# Shaping a helical minibinder against Cas2

The target was the CRISPR-associated endoribonuclease Cas2 from a Candidatus Bathyarchaeota archaeon.

Target sequence: MRYIVIYDVTDNDLRNKLIKLLTDYGLERIQYSAFLGELKQHSLNSLTTEIKRIMNKSGEYVLILPVCDRCFTSKKTVGKPKKYAHIEEAGLKPRVQVF

Starting binder, 94 residues: DAADLREEIQELRRRHVKLVRRIEAGADAADVHERLGVSQRTLATLRAAGREVSSAAARRRLERAARRLARRFDRTDRRLRRLIPRQRRRRRGQ

The site was mostly helical. On the target, K40, H42, S43 and S46 formed a polar patch, L21 and Y25 offered nonpolar surface, and K17, K20, D24, E50, R53 and the loop residues E88 and E89 supplied charges. The binder met it with helices 1 and 2.

Every structure and binding outcome here came from computation, not experiment. Each candidate was built on, and compared with, the best design so far, called the parent.

## Around target K40 and H42

The first candidate carried L5Y, replacing a helix 1 leucine that rested against target H42. It was classed as affinity-neutral in the prediction and was not kept. The tyrosine found no steady contact, suggesting that the leucine's contribution was dispensable in this parent.

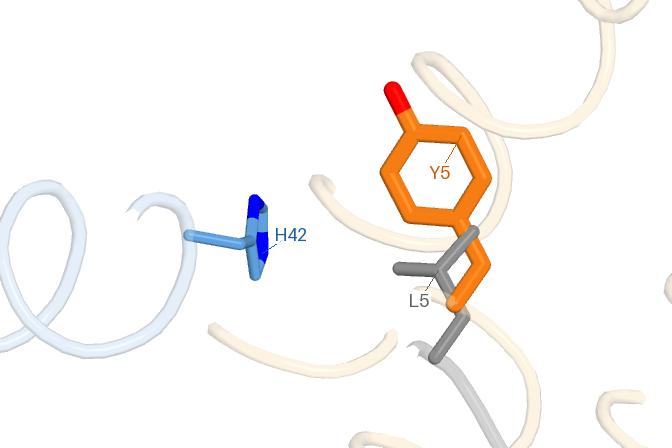
L5Y beside target H42, with the old side chain gray, the new one orange and target residues blue. Here and below, any dashes link polar atoms that lie close in one sampled model; a bond that most other predictions lack is treated as absent in the text.

E8Q/A49V altered both helices. Binder E8 lay against target K40 and H42 and hydrogen-bonded to S43 and the backbone of H42 and S43, while binder A49 only grazed H42. The candidate was expected to bind far less avidly than the parent. No reliable bound arrangement emerged. Glutamine may have been a poorer hydrogen-bond acceptor than glutamate, but the two changes were not separated.

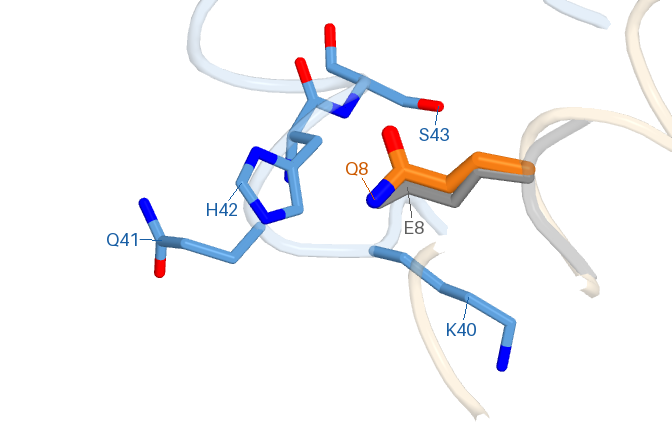
E8Q laid onto the parent's pose, with target K40, Q41, H42 and S43.

## Target K20, D24 and the acidic loop

R35Q replaced a helix 2 arginine that lay along target K20 and formed a salt bridge with D24. With this change, the binder was predicted to hold the target far less avidly. The complex could not be modelled with confidence, plausibly because neutral glutamine could not replace the charge pair.

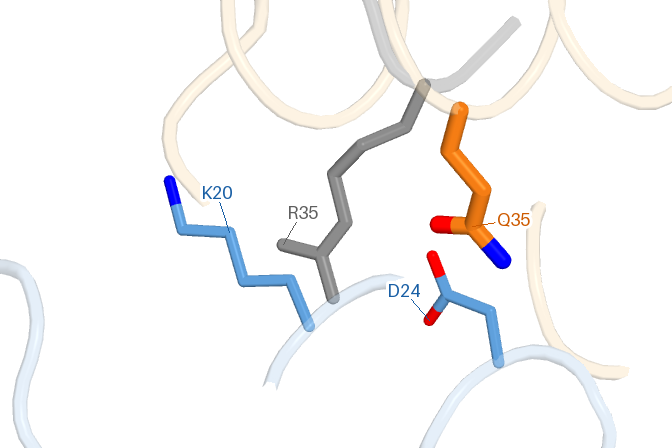
R35Q with target K20 and D24.

R35H put a ring in place of the same arginine, the partner of target K20 and D24. Its computed classification was strongly affinity-reducing. Again there was no dependable pose. Histidine, shorter and mostly uncharged, probably lacked both the reach and the charge to pair with D24.

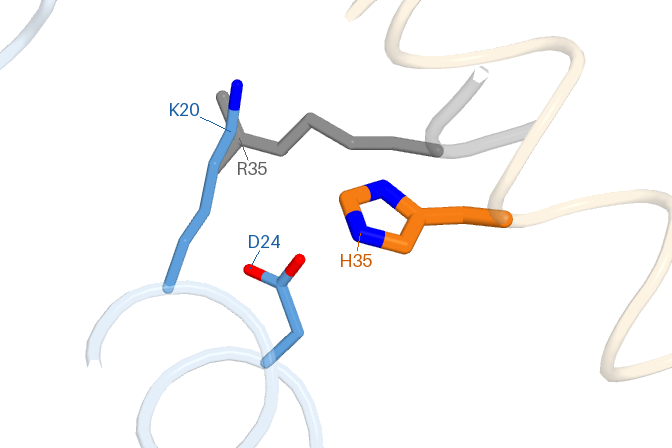
R35H with target K20 and D24.

R22E/L46M reversed the charge of a helix 1 arginine paired with target E89 and exchanged a helix 2 leucine touching target H42. This binder was expected to bind about as avidly as the parent, which stayed. M46 still touched H42, E22 sat near the like-charged target D24, and binder R35 lost its packing against K20. The E89 salt bridge therefore seemed expendable, although the changes could have offset each other.

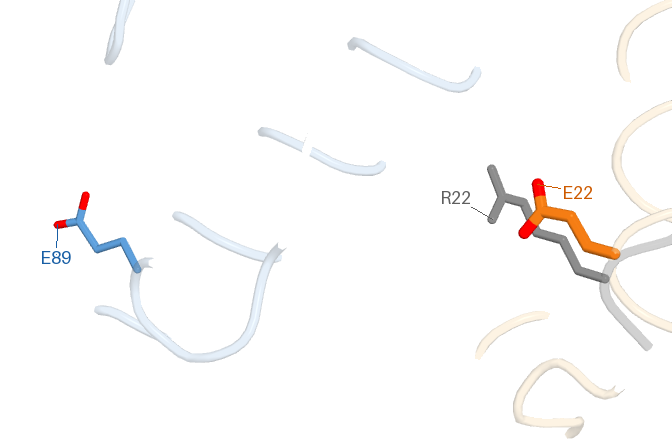
R22E with target E89.

## The start of helix 1

L5A/E7V shortened two binder side chains, which had leaned on target H42 and K40 respectively. With both changes, predicted binding was far weaker. No convincing placement was found. Alanine and valine may have covered too little surface, and valine is a poor helix former, but neither change could be blamed alone.

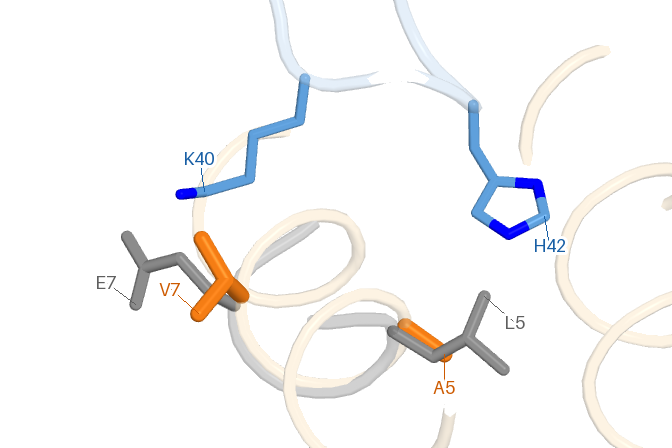
L5A/E7V laid onto the parent's pose, with target K40 and H42.

L5Y/E7Y placed tyrosines at those same contacts with target H42 and K40. The prediction classed it as affinity-enhancing, and it became the parent. Y7 lay against K40, while Y5 had no steady partner. The pose shifted: binder D4 gained a salt bridge with target K40, V38 reached target Y25, and T45 hydrogen-bonded to target H42. Since L5Y alone had been neutral, E7Y likely made the difference, perhaps by laying a broad ring against the lysine's hydrocarbon chain.

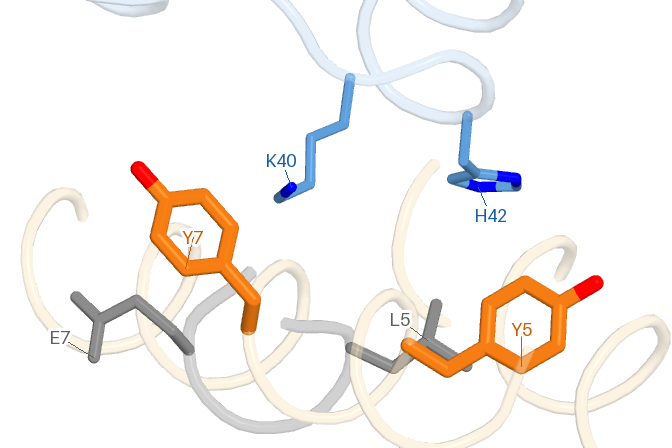
L5Y/E7Y with target K40 and H42.

## Along the target helix from K17 to Y25

A27M/T42L changed a loop alanine with no steady target contact and a helix 2 threonine. That threonine hydrogen-bonded to target Y25, made a backbone hydrogen bond to H42 and touched S46. The candidate was expected to bind far less avidly than the parent. It had no reliable pose. Leucine's lack of a polar group was a plausible cause, though A27M could not be excluded.

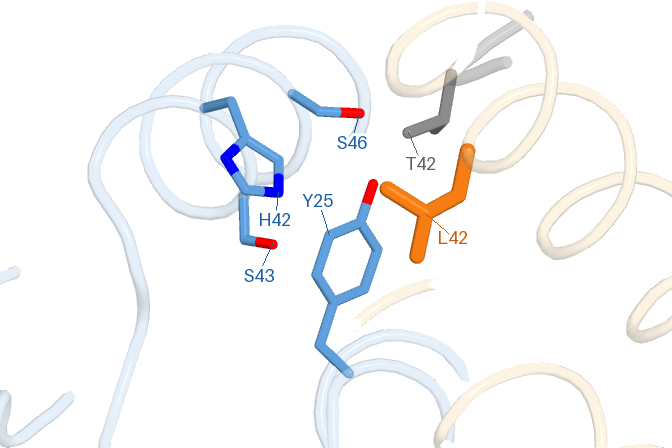
T42L with target Y25, H42, S43 and S46.

R15E reversed the charge of a helix 1 arginine that hydrogen-bonded to the backbone of target D24 and rested on D24 and Y25. With glutamate there, modelled binding fell sharply. The binder could not be placed confidently. Glutamate cannot ordinarily donate that hydrogen bond, and it probably repelled D24 as well.

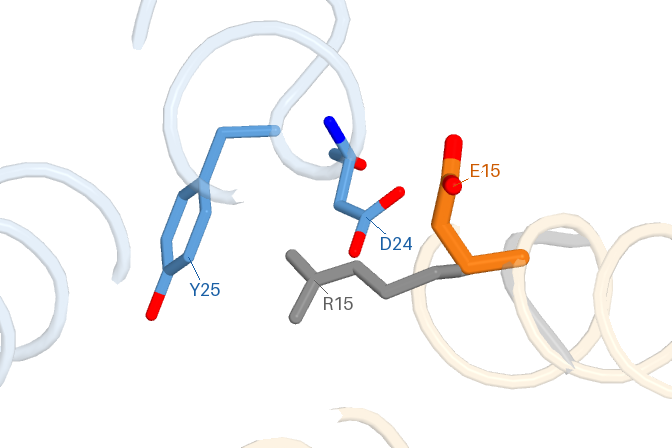
R15E laid onto the parent's pose, with target D24 and Y25.

E34I replaced a helix 2 glutamate that had paired with target K17 in the starting design but only brushed it in this parent. The computed classification was strongly affinity-reducing. No trustworthy pose emerged, and so faint a contact did not explain so large a loss.

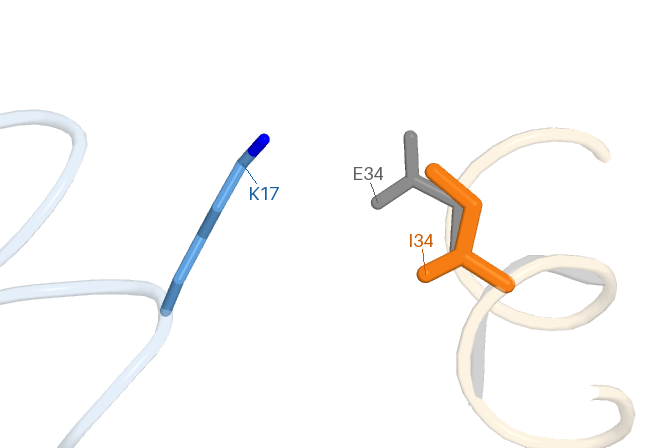
E34I laid onto the parent's pose, with target K17.

## The target's serines and the binder's ends

T42Y enlarged the binder threonine that contacted target Y25, H42 and S46. This candidate was expected to bind about as avidly as the parent and was not kept. In a shifted pose, Y42 hydrogen-bonded to the backbone of target H42 and S43 and touched both, along with S46. Binder Y5 gained contact with H42, but T45 and L46 lost theirs, and E8 lost its bond to the S43 backbone. Gains and losses apparently cancelled.

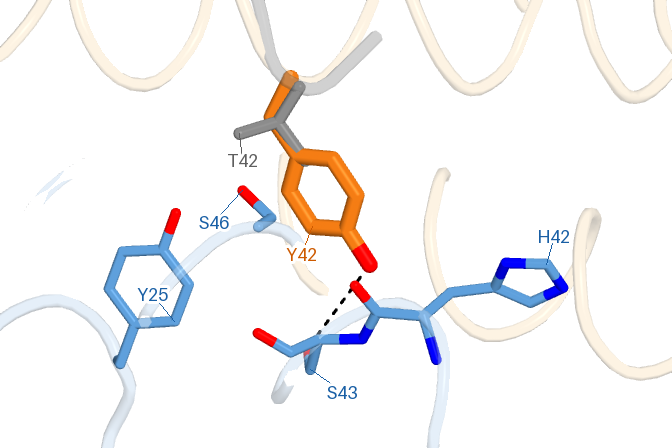
T42Y with target Y25, H42, S43 and S46.

Q94H changed the binder's C-terminal residue, which had no lasting contact with the target. With it, the binder was predicted to bind much as before, and the parent stayed. Histidine found no partner either, consistent with a position outside the interface.

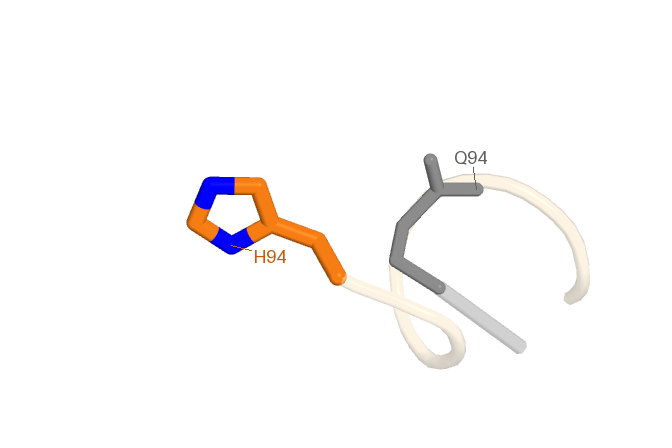
Q94H, with the old binder laid onto the new pose and no target residue near enough to draw.

T42H returned to the threonine beside target Y25, H42 and S46. It was classed as affinity-enhancing in the prediction and carried forward. The new histidine nestled against target Y25, S43 and S46 and hydrogen-bonded to S43. Target H42 gained contacts with binder Y5 and A49 while losing its bond to T45. A compact polar ring seemed to suit these hydroxyl-bearing residues without the shift that tyrosine had brought.

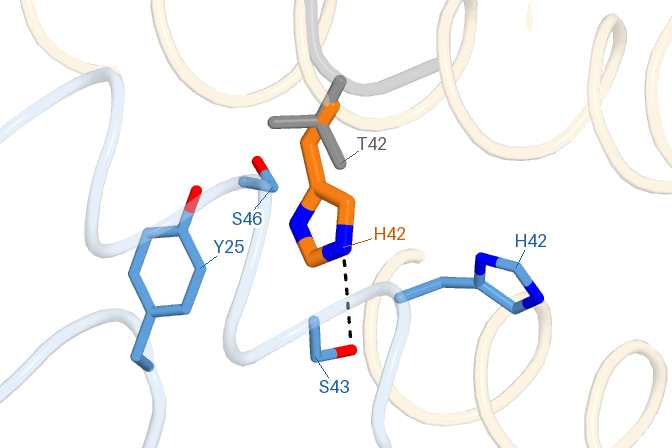
Binder T42H with target Y25, H42, S43 and S46.

Y5L restored the original leucine, removing a tyrosine that by now both touched and hydrogen-bonded to target H42. The candidate was expected to bind more avidly than the parent, and replaced it. L5 kept the packing against target H42, while binder V38 lost contact with target L21, and L46 with target H42. These contacts did not explain the gain. The opposite swap had earlier been neutral, so the preference probably depended on the surrounding residues.

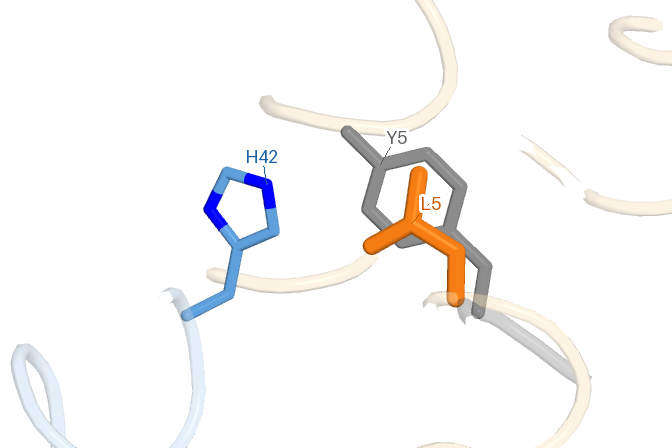
Y5L with target H42.

## Charged side chains facing target D24 and S43

R35L replaced the arginine that, in this parent, lay along target K20 and bridged to both D24 and E88. With leucine, the binder was predicted to bind far less avidly. L35 merely touched D24, and the pose shifted. Binder R15 gained a salt bridge with D24, and V38 and L46 regained their contacts, but binder H42 lost its Y25 packing and S43 hydrogen bond. As with glutamine and histidine, losing a long, positive side chain was the likely cause.

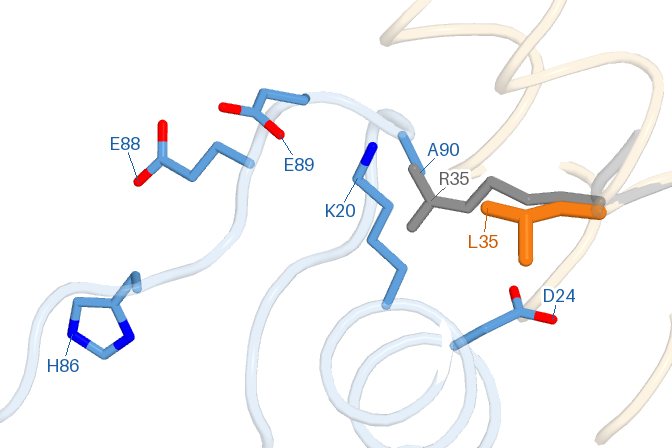
R35L with target K20, D24, H86, E88, E89 and A90.

E8H replaced the glutamate that touched target K40 and hydrogen-bonded to S43 and the backbone of H42 and S43. Its computed classification was affinity-reducing, and the parent stayed. H8 touched all three residues and kept a bond to S43, but both backbone bonds disappeared. Binder H42 also traded its hydrogen bond with target S43 for one with S46 and left Y25. A carboxylate was probably the better partner for those backbone groups, a reading consistent with E8Q/A49V.

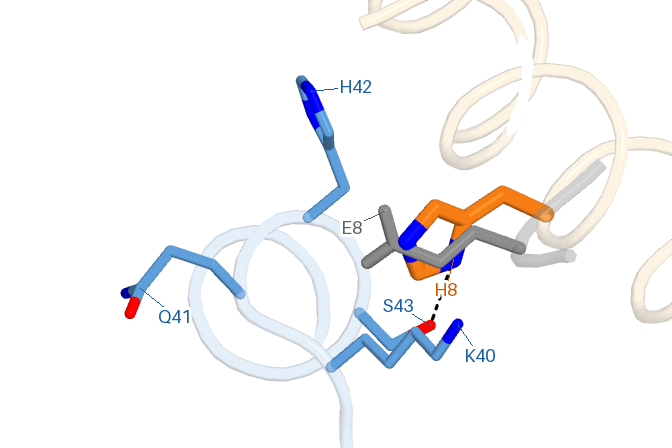
E8H with target K40, Q41, H42 and S43.

## The whole interface

The best design was the parent produced by Y5L. It differed from the start only by E7Y/T42H and was predicted to bind far better, with a confidently modelled interface.

Final sequence: DAADLRYEIQELRRRHVKLVRRIEAGADAADVHERLGVSQRHLATLRAAGREVSSAAARRRLERAARRLARRFDRTDRRLRRLIPRQRRRRRGQ

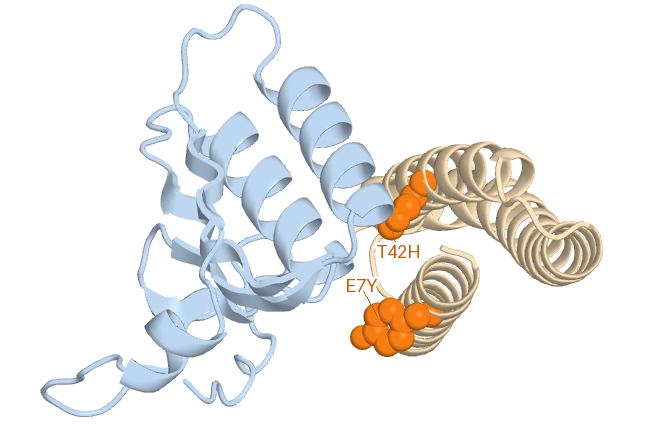
The final complex, with the target pale blue, the binder pale orange and the changed side chains Y7 and H42 as orange spheres.

On binder helix 1, the predictions favored glutamate at 8 for the backbone of target H42 and S43, arginine at 15 against D24 and Y25, and tyrosine at 7 against K40. Leucine was preferred to tyrosine at 5 once binder Y7 and H42 were present. On helix 2, they favored arginine at 35 for target D24 and E88, and a compact, polar histidine at 42 among Y25, S43 and S46. Binder D4, R22, D31 and R41 added salt bridges and V38 added packing, though none was tested alone.

The predictions argued against removing the charge at 8 or 35, reversing it at 15, or placing isoleucine at 34. Shrinking 5 and 7 together also fared badly, as did leucine at 42 combined with A27M. Overall, they favored keeping the charged anchors and fitting polar rings beside them.